# Shaping a minibinder against a fibroblast growth factor

A tryptophan sits in a loop of this fibroblast growth factor from Episquamata, flanked by an arginine and a glutamine, with a histidine one step further along. Facing that loop is a helical minibinder of 68 residues.

Target sequence: MGWWNPLTSWTLGFSLMTFLWVTSAREPRDSVRQVDITCPWPEVHRHARSYHHLEGDVRWRRLYSSNHFFLRIGGDGKVEGSRRKESLNSIVEIRSVQVGTVAIRSIHSGFYLAMNRKGKIYGTKAYSPNCKFKERIEENGYNTYASFHWHHEGRPMFLSLNSKGLPRRGTKTRWQHLSTHFLPMLVS

Starting binder: SARVRAIEEEFEEIKRAVERNAPGSPELRRGLRELDRIDVRSLSQRELNAVDERLMELDDALDAYAAQ

Co-folded model of the target and the binder:
């Protein structure tokens, strides 16, 4: 099951049910349903505020890993998991920066999530290409976040929290590892 | 399924890395044998979660060996 390939996985037959569920009874990927807000995917919420209906749709979430940690980005830029549900450093702004690609920033600390060429996960105040992640919905309903720019031996490198809540180096990650799976939870 | 194939591919890659970088480690060979006996095609999704964890532990053990 080539689930990770976003375009292929979205159109694979067995993923068709999941794909239709997520985007619901619509045209295939390039229409990405009726969420055709001028783009097939990232503008689910071209809504509300007059100037906020432009590109760069924004969601506020807590990213809850399959290992039962909330992702947090602290004021020192340290990225790790927390068992605490209500930590302010686990509230992230997930902003669409282009089709299928997001930037993730802790609202409280102001640090962006980033991954460098060697697969190190870190926090940074300065937005850079290292802050871009491909966001995918996997077959189990969780999301993965792969570096937009960096790959390792031809494979994507993913945001991952191990069973102790520490980030794994992206070079050790694969799409099927549950440590790379996150549920974006509503904050309120 | 793609998950099963991905697990099988990962196992083969780890096996090759152990043979290349830690051929003399009895711990790593034991871990490979333990995983090699598992018929992943017959497992439920929950059981596959356990295989994922075991594979990650083996890969971490290989890194620890290589760092000595």
């Amino acid at each position: 099951m080539g689930w990770w390939n976003p375009l292929t996985s979205w159109t694979l037959g067995f993923s068709l049910m999941t794909f239709l569920w997520v985007t619901s009874a619509r045209e295939p990927r390039d229409s990405v349903r009726q969420v055709d807000i001028t783009c097939p995917w990232p503008e689910v919420h071209r809504h509300a505020r007059s100037y906020h209906h432009l590109e760069g749709d924004v969601r506020w979430r807590r990213l809850y890993s399959s290992n039962h940690f909330f992702l947090r980005i602290g004021g020192d830029g340290k990225v790790e998991g927390s068992r605490r549900k209500e930590s302010l450093n686990s509230i992230v702004e997930i902003r669409s920066v282009q089709v299928g690609t997001v930037a993730i920033r802790s609202i409280h600390s102001g640090f962006y999530l980033a991954m460098n060429r060697k697969g190190k996960i870190y926090g940074t105040k300065a937005y850079s290409p290292n802050c871009k992640f491909k966001e995918r919905i996997e077959e189990n309903g969780y999301n993965t976040y792969a570096s937009f720019h960096w790959h390792h031996e031809g494979r994507p490198m993913f945001l991952s929290l191990n069973s102790k809540g520490l980030p794994r180096r992206g070079t050790k990650t694969r799409w099927q590892h549950l440590s790379t799976h996150f549920l974006p939870m509503l904050v309120s | 399924s793609a998950r099963v194939r991905a697990i099988e591919e990962e196992f083969e890659e780890i096996k090759r890395a152990v043979e290349r970088n830690a051929p003399g480690s009895p711990e790593l060979r034991r871990g490979l044998r333990e995983l090699d006996r598992i018929d992943v095609r017959s497992l439920s999704q929950r059981e596959l979660n356990a295989v994922d964890e075991r594979l990650m532990e083996l890969d971490d053990a290989l890194d620890a060996y290589a760092a000595q």

Every structure here is predicted, and every verdict on binding is computed from those structures rather than measured.

At the outset, the binder's first helix rests Ala2 and Ala6 on the target's Trp175, while its Glu10 hydrogen bonds to target Gln176 and His177. On the third helix, Asp59 and Asp63 pair with target Lys172, and Asp60 with target Arg168.

## 1. What happens on changing glutamate 13 to arginine and aspartate 59 to glutamate?

Predicted binding is weaker. The binder's Glu13 originally forms salt bridges with target Arg155 and Arg174, and Asp59 with target Lys172, but the variant cannot be placed reliably. An arginine facing arginines may be repelled, though the longer acid at 59 could also contribute.

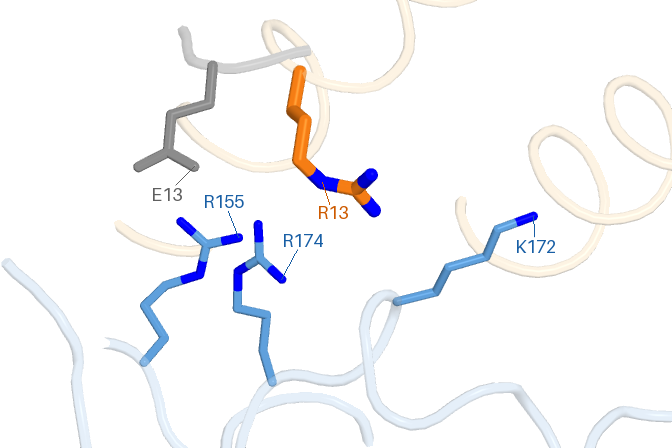
Glutamate 13 to arginine, with the old side chain gray, the new one orange, and target Arg155, Lys172 and Arg174 blue. Here and below, any dashes link polar atoms that lie close in one sampled model; the text follows the consensus of the predictions, so the two can differ.

## 2. How does arginine 3 to methionine fare?

The variant is a poorer predicted binder. Arg3, on the binder's first helix, only grazes target Trp175, Gln176 and Leu178, yet with methionine no convincing complex emerges. Such light contacts do not explain the loss.

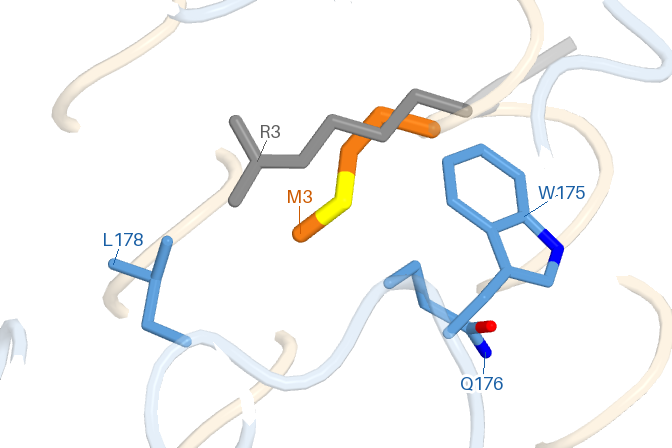
Arginine 3 to methionine, beside target Trp175, Gln176 and Leu178.

## 3. What about arginine 3 to tryptophan?

This change is predicted to be deleterious. Arginine's glancing contact with the target loop gives way to an uncertain placement of the whole binder. With both flexible and aromatic hydrophobic replacements losing ground, the position may prefer arginine's polar tip.

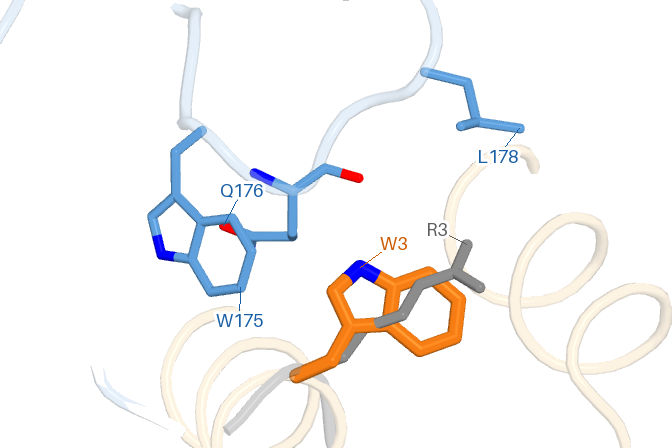
Arginine 3 to tryptophan, near target Trp175, Gln176 and Leu178.

## 4. What does aspartate 59 to asparagine do?

It weakens predicted binding. Asparagine is about the size of the binder's Asp59 but lacks the charge for its salt bridge to target Lys172, and the variant has no dependable binding mode. That suggests the charge itself matters here.

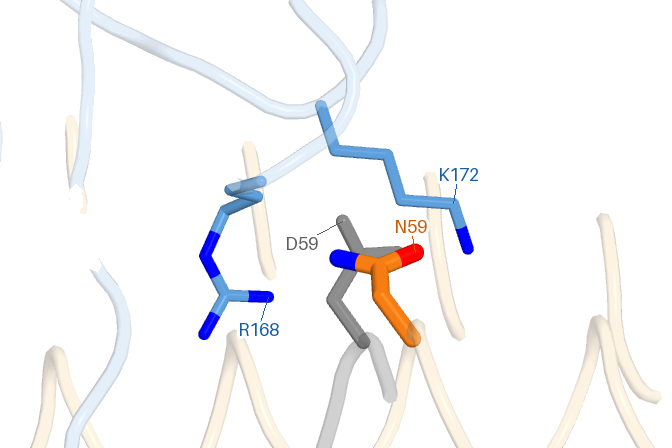
Aspartate 59 to asparagine, with target Arg168 and Lys172.

## 5. What comes of proline 23 to glycine with methionine 56 to glutamine?

The result is a better predicted binder, and it replaces the starting sequence as the working design. Binder position 23 makes no lasting target contact either way, while Gln56 lies against target His177 just as methionine does. The binder shifts, bringing its Asp52 against His177 and into a hydrogen bond with the backbone of target Leu178. Glutamine may suit this polar neighbourhood, but neither change can take sole credit.

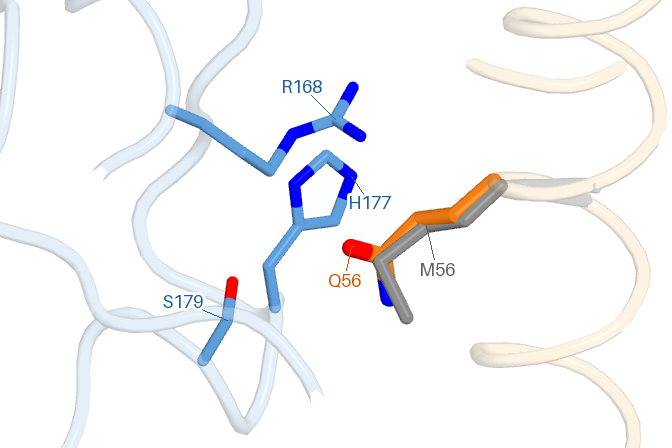
Methionine 56 to glutamine, among target Arg168, His177 and Ser179.

## 6. How do asparagine 49 to aspartate and alanine 61 to valine fare together?

The pair is predicted to be neutral and is not kept. On the binder's third helix, Asn49 touches target Trp41 and Leu178, whereas aspartate retains only Leu178. Position 61 has no consistent partner before or after. The binder's Arg3 moves from target Trp41 to Trp175 and Gln176, perhaps offsetting contacts lost in the shift.

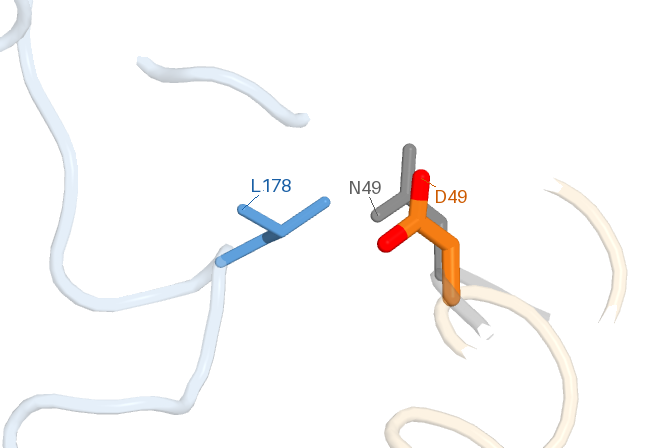
Asparagine 49 to aspartate, next to target Leu178.

## 7. And alanine 61 to valine alone?

Predicted binding is essentially unchanged, so alanine stays. Neither side chain engages the target steadily, although the binder again shifts and trades contacts. This implies that the aspartate in the previous round also makes little difference.

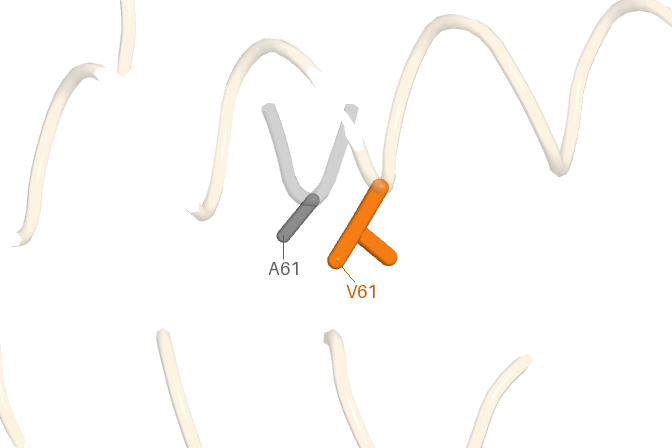
Alanine 61 to valine, with no target residue near enough to draw.

## 8. What follows from alanine 2 to glutamine and arginine 3 to lysine?

Together they give a poorer predicted binder. The binder's Gln2 keeps alanine's contact with target Trp175, while Lys3 meets target Gln176 where arginine meets Trp41. As the binder moves, its Ala6 and Gln45 lose backbone hydrogen bonds to the target. Those losses may explain the result, but cannot be assigned to either change.

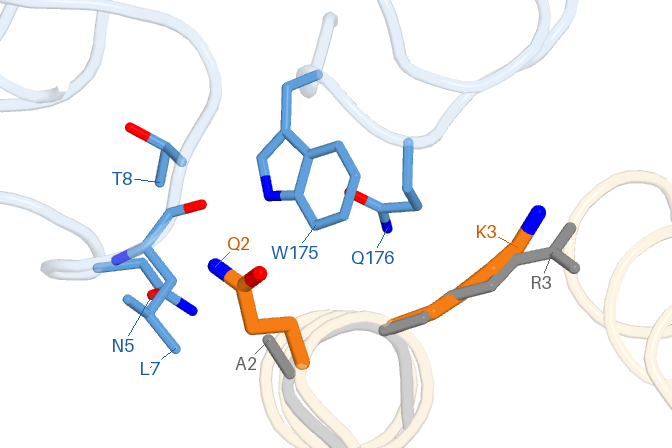
Alanine 2 to glutamine and arginine 3 to lysine, with target Asn5, Leu7, Thr8, Trp175 and Gln176.

## 9. What is the effect of glutamine 45 to glutamate?

Predicted binding is weaker. Gln45, on the binder's third helix, nestles against target Trp41, Pro42 and Glu43, with a backbone hydrogen bond to the last. Glutamate holds none of these contacts, plausibly because Glu43 repels the new negative charge.

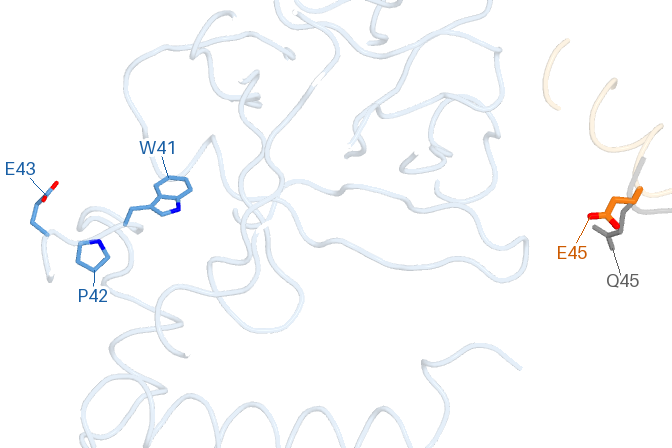
Glutamine 45 to glutamate, beside target Trp41, Pro42 and Glu43.

## 10. Where does aspartate 52 to serine lead?

Predicted binding is far stronger, and serine joins the working design. The binder's Asp52 contacts target His177 and hydrogen bonds to the Leu178 backbone, while Ser52 merely brushes His177.

The explanation probably lies elsewhere. The binder resettles, and its Arg3 leaves target Trp41 to lie along Trp175 and Gln176, hydrogen bonding to the latter's backbone. A smaller, uncharged residue at 52 may permit a better overall fit. Similar Arg3 contacts appear in the neutral rounds 6 and 7, however, so they cannot be the whole story.

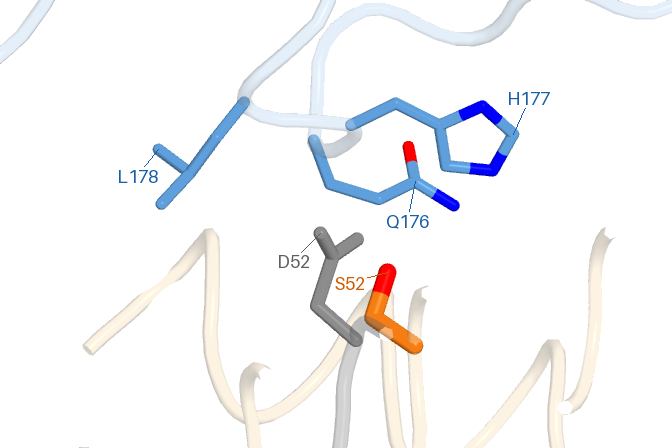
Aspartate 52 to serine, near target Gln176, His177 and Leu178.

## 11. What about glutamine 56 to aspartate with aspartate 59 to glutamate?

The combination is predicted to be strongly deleterious. In the working design, Gln56 rests on target His177 and Asp59 holds target Lys172 through a salt bridge and a backbone hydrogen bond. The variant finds no reliable placement. Glu59 also features in round 1, hinting that length matters, but it is never tested alone.

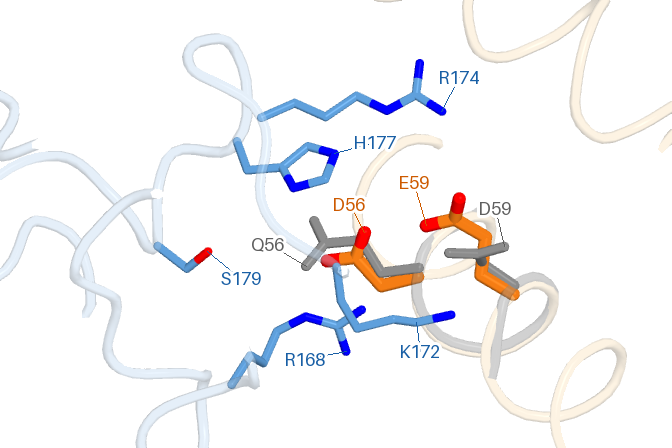
Glutamine 56 to aspartate and aspartate 59 to glutamate, with target Arg168, Lys172, Arg174, His177 and Ser179.

## 12. How do glutamate 13 to arginine and glutamine 56 to methionine play out?

They make a much poorer predicted binder. The binder's Arg13 puts a positive charge beside target Arg174 in place of a salt bridge, and its Glu10 stops packing against that arginine. Met56 keeps the contact with target His177 and adds Arg168. Repulsion is a likely cause, though this round also undoes a change from round 5.

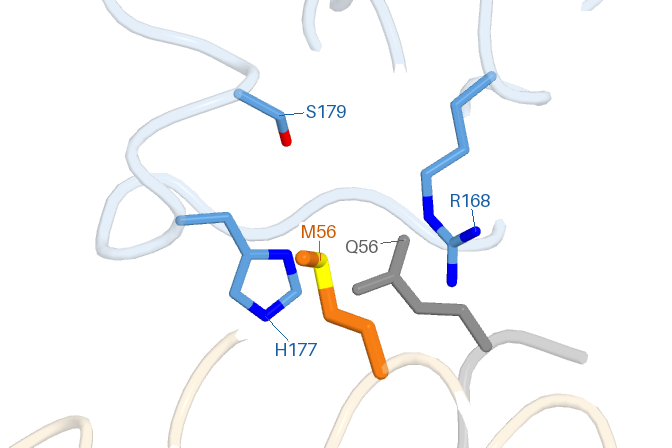
Glutamine 56 to methionine, among target Arg168, His177 and Ser179.

## 13. What do arginine 3 to asparagine and aspartate 59 to leucine do?

Predicted binding becomes far weaker. The working design's Arg3 spans target Trp175, Gln176 and Leu178, and its Asp59 pairs with target Lys172, whereas the variant's position is unresolved. Asparagine probably lacks the reach, and leucine cannot form a salt bridge, so either could be responsible.

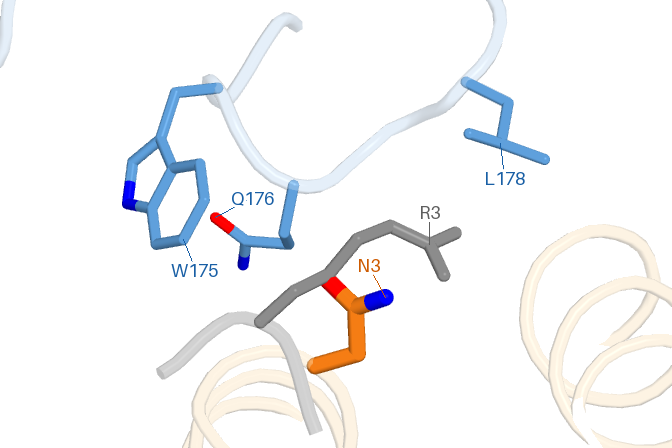
Arginine 3 to asparagine, beside target Trp175, Gln176 and Leu178.

## 14. How does aspartate 60 to isoleucine turn out?

It is predicted to be highly deleterious. The binder's Asp60 forms a salt bridge with target Arg168, and with isoleucine no trustworthy complex forms. A branched hydrocarbon offers arginine no countercharge, so this lone change points to an important ion pair.

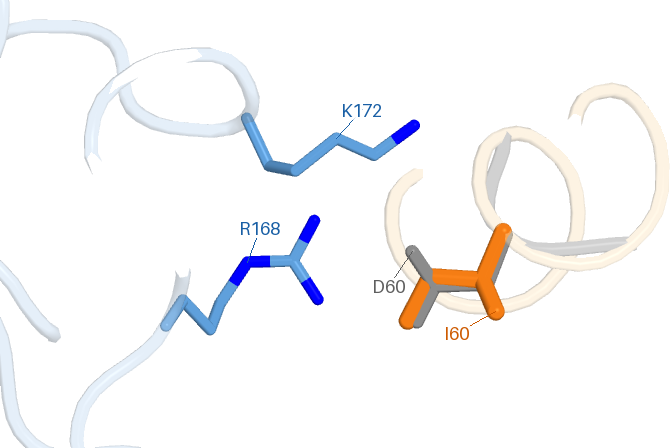
Aspartate 60 to isoleucine, with target Arg168 and Lys172.

## 15. What happens with glutamate 10 to serine and asparagine 49 to phenylalanine?

This variant is a far poorer predicted binder, with no clear way of sitting on the target. The binder's Glu10 normally pairs with target Arg174 and hydrogen bonds to Gln176 and His177, while its Asn49 now only skims target Leu178. Short, neutral serine is unlikely to sustain that network, although phenylalanine's bulk may also interfere.

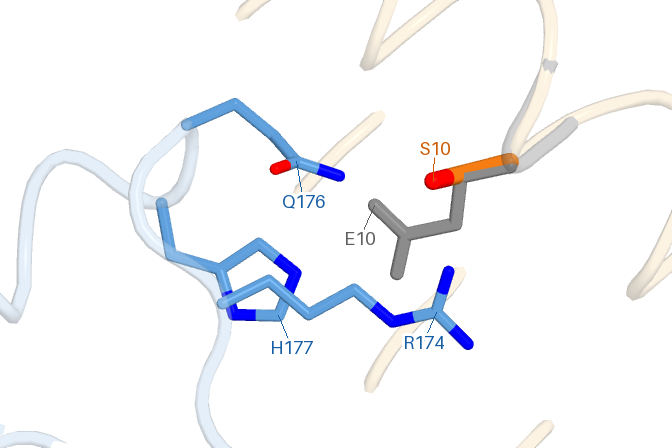
Glutamate 10 to serine, near target Arg174, Gln176 and His177.

## 16. What is the effect of alanine 6 to tryptophan?

Predicted binding is much weaker. The binder's Ala6 tucks against target Trp175 and Gln176, and the tryptophan variant cannot be positioned with confidence. A space that fits a methyl group probably has no room for two fused rings.

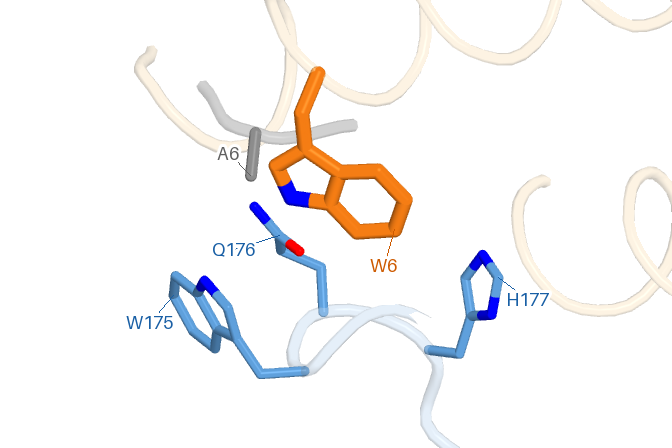
Alanine 6 to tryptophan, beside target Trp175, Gln176 and His177.

## 17. What does isoleucine 7 to histidine do?

The change is predicted to be deleterious. The binder's Ile7 leans on target Gln176, and histidine keeps that contact while adding a hydrogen bond to its backbone. Binder Ala6 gains a backbone hydrogen bond to Gln176 too. The contacts do not explain the decline, a reminder that extra hydrogen bonds need not help.

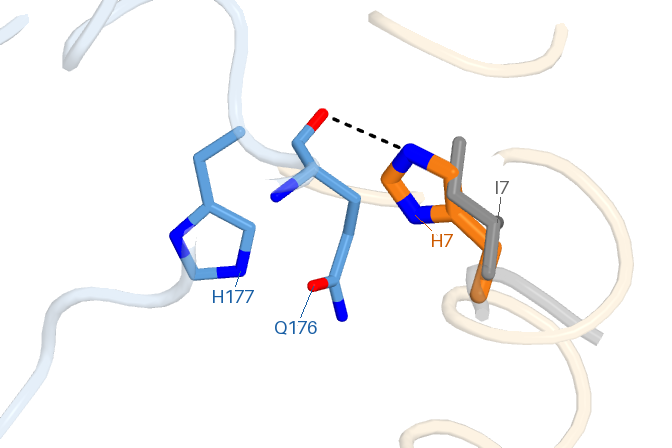
Isoleucine 7 to histidine, with target Gln176 and His177.

## What does this target want from a binder?

The best design carries proline 23 to glycine, aspartate 52 to serine and methionine 56 to glutamine, and is a far better predicted binder than the start.

Final binder: SARVRAIEEEFEEIKRAVERNAGGSPELRRGLRELDRIDVRSLSQRELNAVSERLQELDDALDAYAAQ

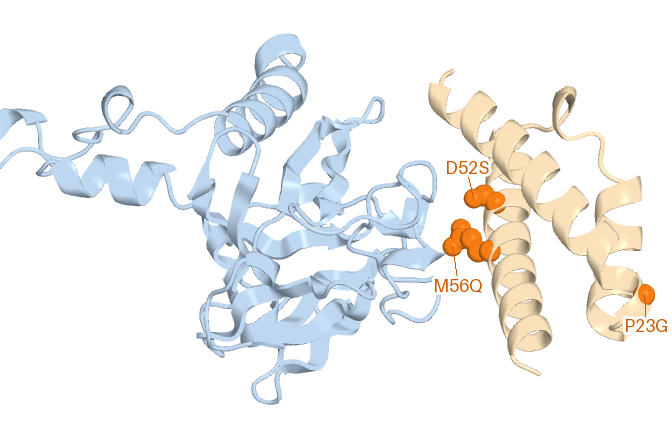
The whole final complex, with the target pale blue, the binder pale orange and side chains that differ from the start as orange spheres.

The predictions favor acidic side chains opposite the target's basic ones: binder Glu10 and Glu13 at Arg174, Asp59 and Asp63 at Lys172, and Asp60 at Arg168. The evidence is cleanest for Asp59 and Asp60, each changed alone, while Asp63 is untested.

Along the target's Trp175 loop, they favor a long arginine at binder position 3, a small alanine at 6 and nonpolar isoleucine at 7, with Ala2 also in contact. Near target His177, they favor a small, neutral serine at 52 and, less certainly, glutamine at 56. They argue against bulk at 6, hydrophobic replacements at 3, losing the charge at 59 or 60 and, probably, placing like charges face to face at 13 or 45.